# Fitting a helical minibinder to a Colwellia ribosomal subunit interface protein

The site on this target, the ribosomal subunit interface protein from Colwellia, mixes aliphatic and aromatic side chains with polar and positively charged ones. A binder has to cover the nonpolar surface without crowding it, while leaving polar groups with either a partner or access to water. The starting point is a helical minibinder of 64 residues. Every effect reported here rests on how a model rates a predicted interface, so structures and outcomes alike are computed, not measured.

Target sequence: MMVTTTFRHKTQDYQLKSYVNKIVENLTFYTDLINCIQVTFETDSCRKGNAKYGCHISIHLLGKKNIDIKVISNYARDAFDLAFNQLSNRLKNSVRHKKIADHS

Starting binder sequence: MESPLEKFERFVERLLRTASPRTREELERIYAKFKAKGPSFSEPEMQAVILAMLIVLALLEEEN

Folding the sequences together gives this model.
């Protein structure tokens, strides 16, 4: 199982890295069904000083099932929190579709 | 008036109840790890447990 957190064009955001690593480590502690999880941060704008932050969570599950979530926000931690929440929602919807089938 | 922990526990119980017996074994293993970590539970840890359980359901129930 591989876990990476990457900061493109960022300097010294150790609090964010620690926060993300803690959350990802909690997830990998609870399940062995993840082949790889990659969290990538980047700055999306270099004009006007109105930097926006992108967060890309790429999760590769066993059985070659992959989920990719990208979120842009004014703050990098918000982008991660939103992306992580969208990952959960994606999985909740997937579980519901399988259980509902053609019921309604 | 339901606390975040109470909401989490209700959601976990629902996942356990709806899972096949094989999948339920795996979910129960995850829940046991969560409980063993300590008496104080944070919302980020509860979110990680839920996500781990959803991954198990998405993969093991799909393969069945």
């Amino acid at each position: 199982m591989m876990v990476t957190t990457t900061f493109r064009h960022k300097t010294q955001d150790y609090q964010l890295k620690s926060y993300v690593n803690k959350i990802v480590e909690n997830l990998t502690f609870y399940t062995d069904l993840i082949n790889c999880i990659q969290v990538t941060f980047e700055t999306d704008s270099c004009r006007k000083g109105n930097a926006k932050y992108g967060c890309h969570i790429s999760i590769h599950l066993l059985g070659k099932k992959n989920i990719d979530i990208k979120v842009i926000s004014n703050y990098a931690r918000d982008a991660f929190d939103l992306a992580f929440n969208q990952l959960s929602n994606r999985l909740k919807n997937s579980v519901r579709h399988k259980k509902i089938a053609d019921h309604s | 008036m339901e606390s975040p922990l109470e909401k989490f526990e209700r959601f976990v119980e629902r996942l356990l109840r709806t899972a096949s017996p094989r999948t339920r074994e795996e979910l129960e293993r995850i829940y046991a790890k969560f409980k063993a970590k300590g008496p104080s539970f944070s919302e980020p840890e509860m979110q990680a447990v839920i996500l781990a359980m959803l991954i198990v359901l998405a993969l093991l129930e799909e393969e069945n």

Each design is made from, and compared with, the best one so far, called the reference. Substitutions are always in the binder.

## 1. p.Glu63Asn

The substitution p.Glu63Asn leaves computed binding about where it was. Position 63 lies in the binder's C-terminal loop, where neither the acid nor the amide holds a lasting contact with the target. Elsewhere, a backbone hydrogen bond between binder Thr18 and target Lys99 disappears, as does a potentially repulsive approach of binder Arg14 to target Arg96. The starting design remains the reference.

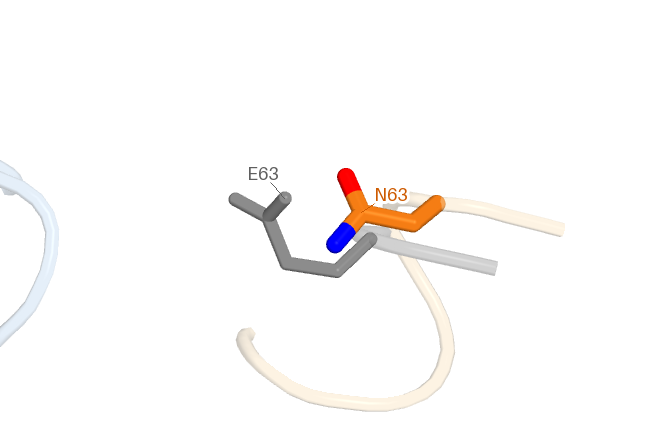
Close-up of p.Glu63Asn, with the old side chain gray and the new one orange; target residues, blue in these close-ups, are too distant to be drawn here. These views use one predicted model apiece and draw its polar contacts as dashes; the text follows the consensus of the predictions, so the two can differ.

## 2. p.Leu54Met

With p.Leu54Met, in helix 3, the modelled interface is essentially unchanged. Methionine lies against target Leu91 and Lys92 just as leucine does. This spot appears to accept either a branched or a flexible nonpolar side chain of this size, and leucine stays.

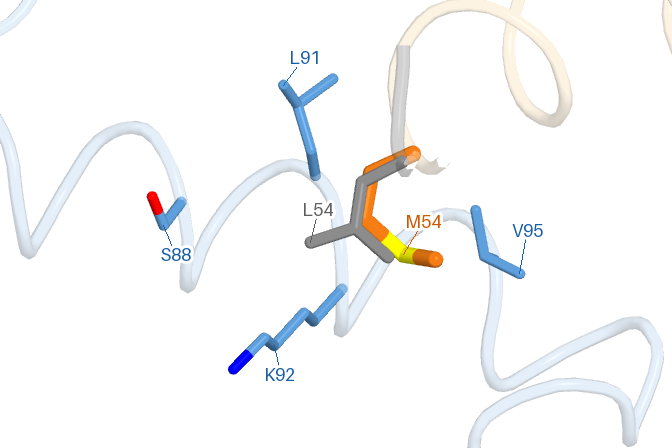
The p.Leu54Met substitution beside target Ser88, Leu91, Lys92 and Val95.

## 3. p.Leu51Ile

Introducing p.Leu51Ile brings neither a predicted gain nor a loss. From helix 3, binder Leu51 touches target Leu27, Phe84, Leu87, Ser88 and Leu91. Isoleucine keeps all of these except Leu91, which suggests that this position need not reach that residue. The substitution is not kept.

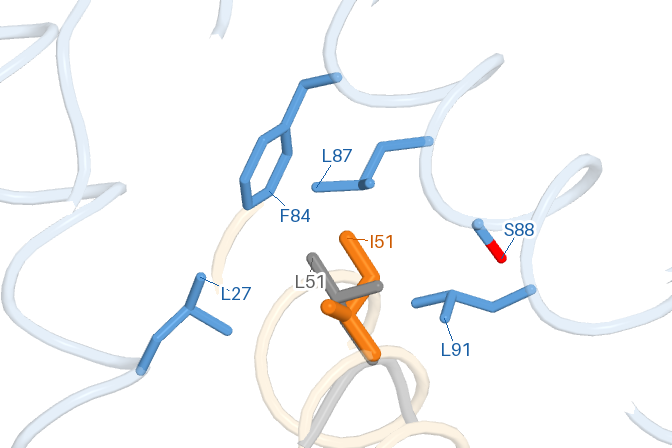
The p.Leu51Ile substitution among target Leu27, Phe84, Leu87, Ser88 and Leu91.

## 4. p.Ala52Thr

Computed binding goes down with p.Ala52Thr. Both residues, in helix 3, sit against target Tyr30 and Thr31, but with threonine, binder Ile55 loses contact with target Leu33, and hydrogen bonds from binder Lys37 and Thr18 to target Asn26 and Lys99, respectively, are gone. The larger, branched side chain may push the helix out of a close fit. Alanine is retained.

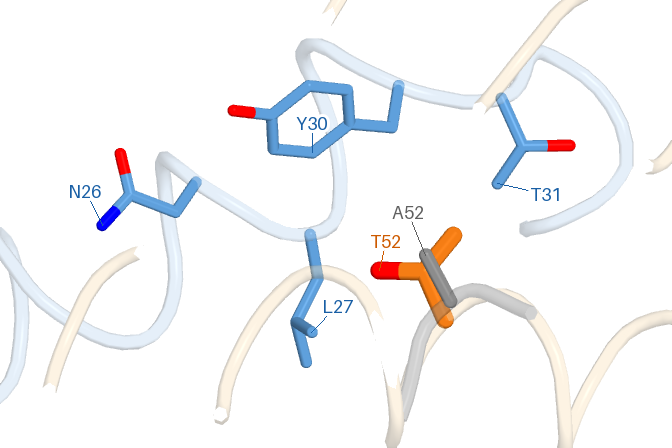
The p.Ala52Thr substitution with target Asn26, Leu27, Tyr30 and Thr31.

## 5. p.Leu51Lys

The modelled interface improves with p.Leu51Lys. Lysine keeps leucine's packing against target Phe84 and Leu87, gives up Leu27 and Leu91, and forms a hydrogen bond to Ser88. Its methylene chain plausibly covers the nonpolar surface while its amino group serves the hydroxyl, which neither leucine nor isoleucine can do. Binder Arg14 also no longer sits near target Arg96, although that change brings no benefit in earlier designs. This design becomes the reference.

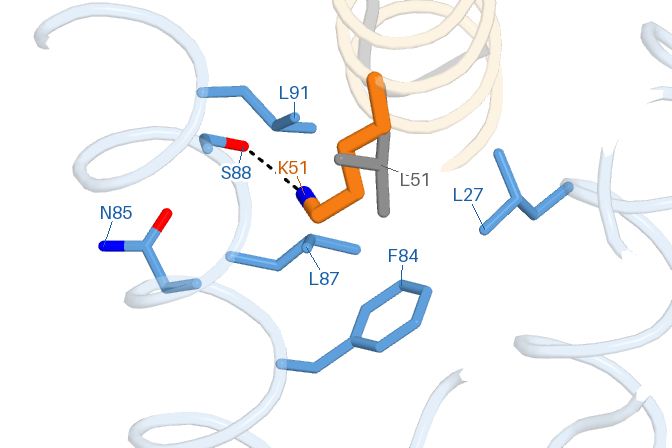
The p.Leu51Lys substitution among target Leu27, Phe84, Asn85, Leu87, Ser88 and Leu91.

## 6. p.Ile30Leu

The helix 2 substitution p.Ile30Leu gives a predicted loss. Isoleucine and leucine both rest against target Tyr30, so the contacts alone do not explain the difference. Branching close to the backbone may fit the aromatic ring better. The binder keeps Ile30.

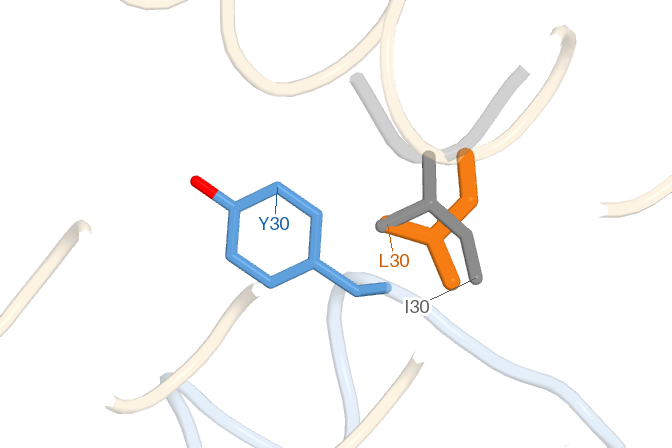
The binder's p.Ile30Leu substitution next to target Tyr30.

## 7. p.Leu59Val

A design carrying p.Leu59Val is more likely to bind, by the model. Near the end of helix 3, valine meets the same target residues as leucine, Leu33 and Leu61, so no new partner accounts for the gain. One possibility is that a shorter nonpolar side chain settles more easily against these leucines. Val59 joins Lys51 in the reference.

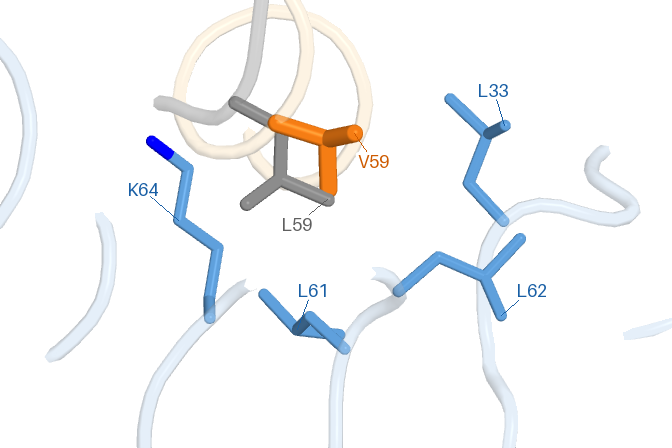
The p.Leu59Val substitution facing target Leu33, Leu61, Leu62 and Lys64.

## 8. p.Phe11Tyr and p.Arg29Ala

Together, p.Phe11Tyr and p.Arg29Ala leave computed binding level. In the reference, binder Phe11 in helix 1 has no persistent target contact, and tyrosine only grazes target Lys92. Binder position 29, in helix 2, has no stable partner in either form. Binder Lys33 loses its hydrogen bond to the backbone of target Phe29, and binder Lys37 its packing against that residue, with no evident net cost. Neither substitution is adopted.

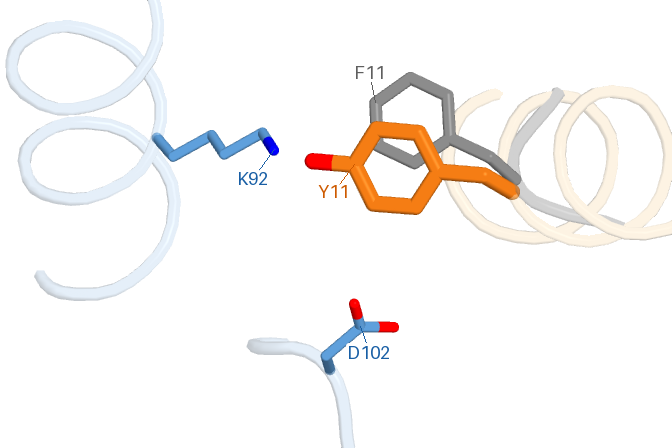
The p.Phe11Tyr substitution near target Lys92 and Asp102.

## 9. p.Phe11Met

The substitution p.Phe11Met makes no appreciable difference to the modelled interface. Where phenylalanine has no regular partner, methionine brushes target Lys92, much as tyrosine does. The position seems too peripheral for the choice among these side chains to matter, and the reference stands.

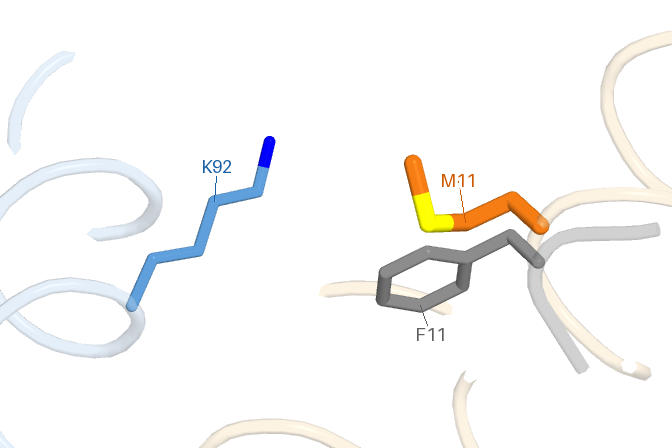
The p.Phe11Met substitution near target Lys92.

## 10. p.Glu45Phe and p.Ala52Leu

Combining p.Glu45Phe with p.Ala52Leu causes a large predicted loss. In the reference, binder Glu45 in helix 3 hydrogen-bonds to target Asn26 and Tyr30, while binder Ala52 fits against target Tyr30 and Thr31. The model cannot place the new design reliably, so its contacts are unknown. Phenylalanine cannot make those hydrogen bonds, and leucine may crowd a spot where threonine is already unfavorable, but the two effects cannot be separated. Both substitutions are dropped.

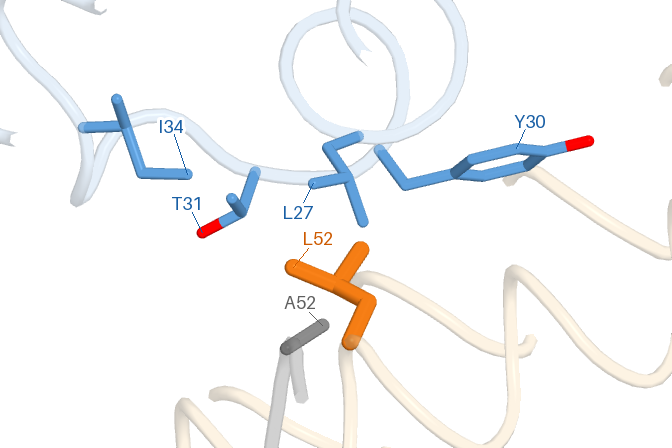
The p.Ala52Leu substitution with target Leu27, Tyr30, Thr31 and Ile34.

## 11. p.Thr18Glu

Computed binding holds steady with p.Thr18Glu. Threonine, in helix 1, makes only glancing contact with target Lys99, and glutamate finds no lasting partner despite its complementary charge. New packing of binder Phe11 on target Lys92, and of binder Glu45 on target Tyr30, yields no net advantage. Threonine stays.

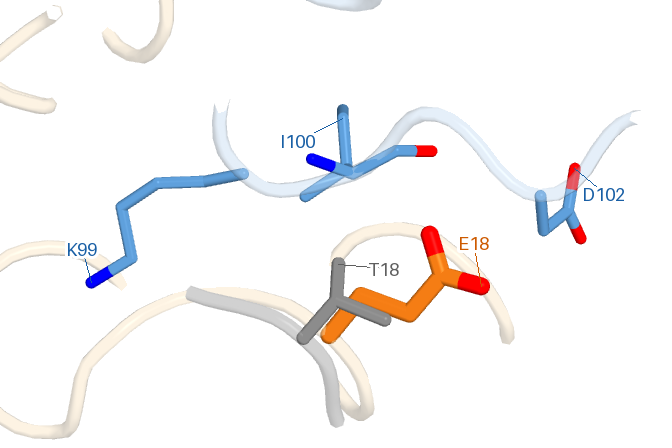
The p.Thr18Glu substitution near target Lys99, Ile100 and Asp102.

## 12. p.Glu45Asp

With p.Glu45Asp, the design is about as likely to bind as the reference, by the model. The shorter aspartate keeps the hydrogen bond to target Asn26 but loses the one to Tyr30. A carboxylate that reaches Asn26 therefore appears sufficient here. The reference keeps glutamate.

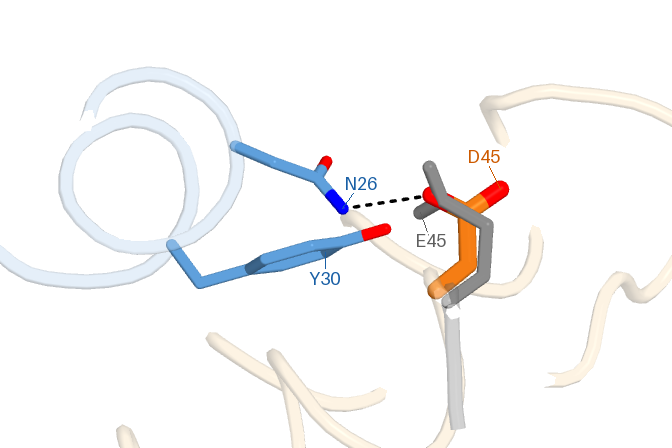
The p.Glu45Asp substitution beside target Asn26 and Tyr30.

## 13. p.Thr18Tyr

No clear predicted gain or loss follows from p.Thr18Tyr. Tyrosine turns threonine's light touch on target Lys99 into fuller packing, and binder Glu45 comes to lie against target Tyr30. Extra contact with a flexible lysine may simply be worth little. The substitution is left behind.

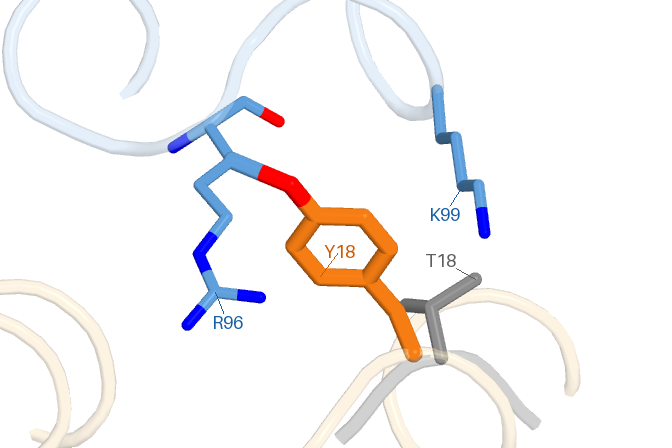
The p.Thr18Tyr substitution near target Arg96 and Lys99.

## 14. p.Glu45His and p.Val59Asp

When p.Glu45His and p.Val59Asp are made together, the modelled interface deteriorates sharply. No trustworthy arrangement of the complex emerges, so only the old contacts offer clues. Histidine removes the carboxylate that bonds to target Asn26 and Tyr30. Aspartate would put a charge where valine meets target Leu33 and Leu61, which cannot compensate it for lost water. Either change or both could be responsible, and neither is kept.

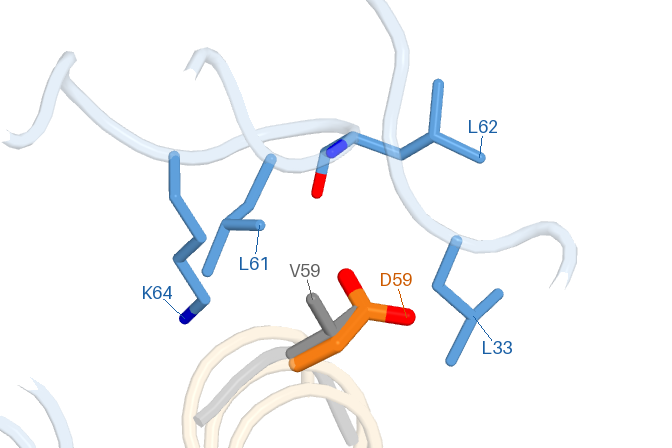
The p.Val59Asp substitution, laid onto the earlier design's pose, with target Leu33, Leu61, Leu62 and Lys64.

## 15. p.Ala48Ile and p.Glu62Gly

Computed binding goes up with p.Ala48Ile and p.Glu62Gly. In helix 3, alanine touches target Asn26 and Tyr30, whereas isoleucine also reaches Leu27 and Phe84. In the binder's terminal loop, glutamate only skims target Lys64, while glycine makes a backbone hydrogen bond to it. Binder Glu45 also gains packing against target Tyr30.

Isoleucine may fill unused nonpolar space, and glycine may let the loop turn toward its partner, but neither can be credited alone. Both enter the reference.

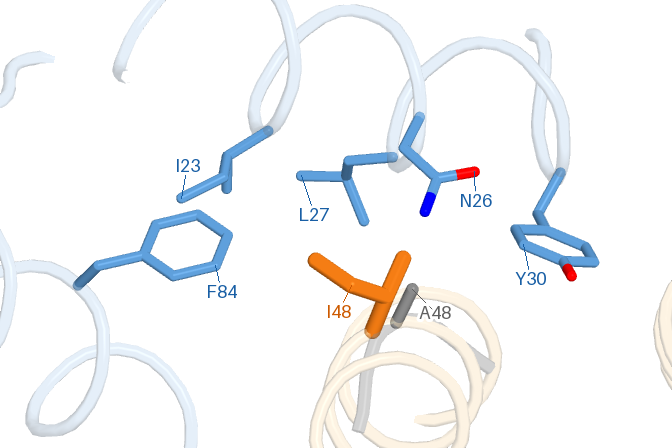
The p.Ala48Ile substitution among target Ile23, Asn26, Leu27, Tyr30 and Phe84.

## 16. p.Leu57Val

The modelled interface is much the same after p.Leu57Val. This helix 3 position contacts target Val95 with either side chain, so leucine's extra reach appears unnecessary. The reference nevertheless keeps Leu57, as valine offers no advantage.

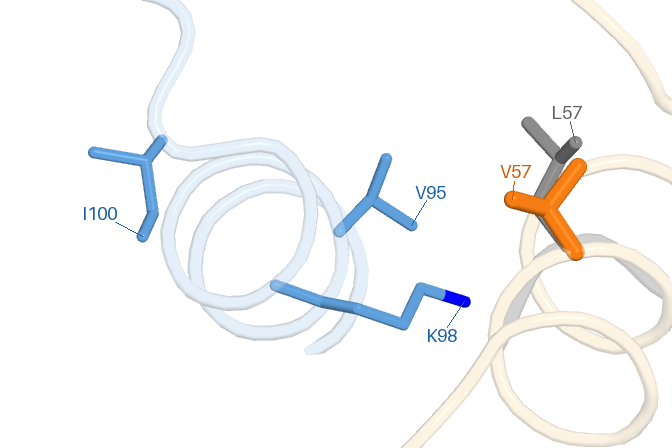
The p.Leu57Val substitution beside target Val95, Lys98 and Ile100.

## 17. p.Thr18Ile

The substitution p.Thr18Ile has little effect on computed binding. In the current reference, threonine has no sustained target contact, while isoleucine lies against target Lys98 and Ile100. As with tyrosine, added packing from this position does not translate into a predicted gain, and threonine remains.

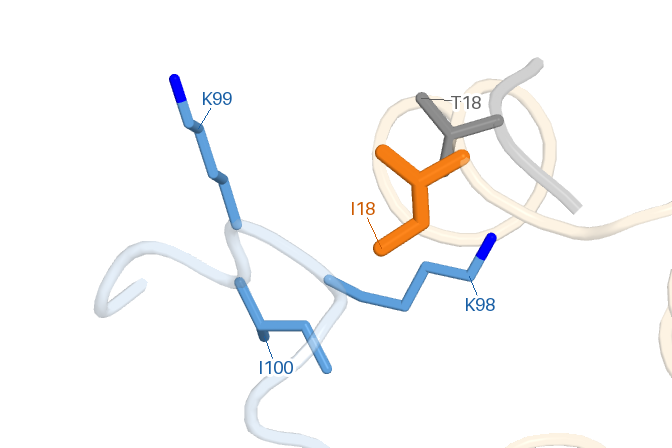
The p.Thr18Ile substitution near target Lys98, Lys99 and Ile100.

## 18. p.Glu45Lys

The charge reversal p.Glu45Lys makes the design less likely to bind, by the model. Glutamate hydrogen-bonds to target Asn26 and Tyr30 and packs against the latter, whereas lysine holds no stable contact. Binder Lys37 also loses its hydrogen bond to target Asn26, and a new salt bridge between binder Glu63 and target Lys98 does not make up the difference. Since aspartate is tolerated, the likely cause is the loss of a hydrogen-bond acceptor that organizes this polar cluster. Glutamate is retained.

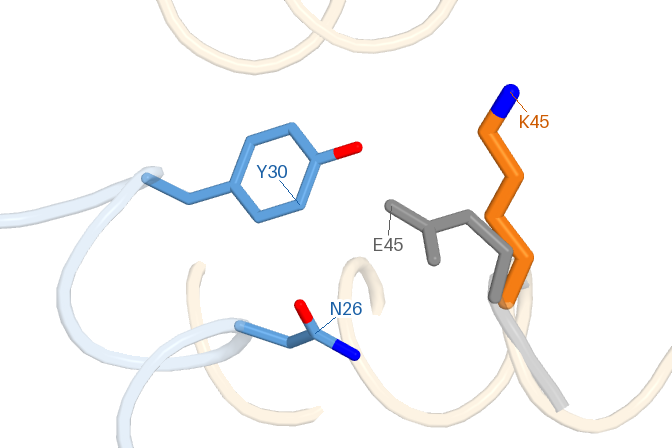
The p.Glu45Lys substitution beside target Asn26 and Tyr30.

## The resulting binder

The best design overall is design 15, which carries p.Ala48Ile, p.Leu51Lys, p.Leu59Val and p.Glu62Gly. Its computed binding is far better than that of the starting design, and its interface is predicted with confidence.

Final binder sequence: MESPLEKFERFVERLLRTASPRTREELERIYAKFKAKGPSFSEPEMQIVIKAMLIVLAVLEGEN

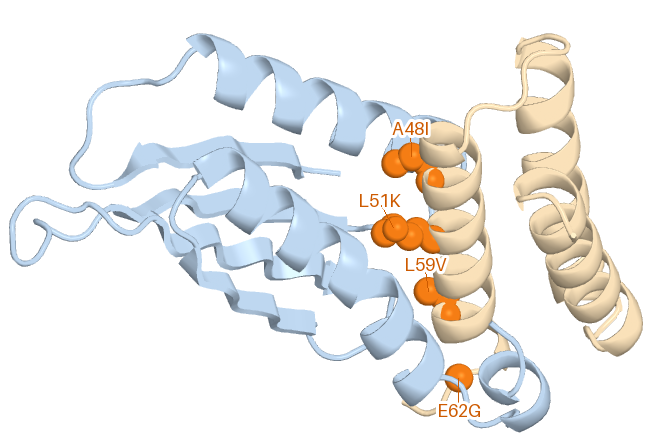
The whole final complex, with the target pale blue, the binder pale orange and the side chains that differ from the start as orange spheres.

## What this target wants from a binder

The predictions favor a largely nonpolar face on binder helix 3, with size matched to each position. Binder Ile48, favored together with Gly62, spans target Asn26, Leu27, Tyr30 and Phe84, and binder Ile55 covers target Leu27, Ile34, Leu61 and Leu91. Alanine is preferred at position 52 and valine at 59, while 54 accepts leucine or methionine and 57 leucine or valine. At position 51, the model prefers lysine, which combines nonpolar packing with a hydrogen bond to target Ser88.

Target Tyr30 is a hub of the modelled interface, surrounded by binder Ile30, Lys33, Phe34 and Lys37 from helix 2 and Glu45, Ile48, Val49 and Ala52 from helix 3. Here the predictions favor isoleucine over leucine at binder position 30, and an acidic residue at 45 that can hydrogen-bond to target Asn26.

The predictions argue against lysine at binder position 45 and threonine at 52. They strongly disfavor Phe45 with Leu52, and His45 with Asp59, though only as pairs. The substitutions tried at binder positions 11, 18, 29 and 63 make little difference to computed binding, even when they add contacts.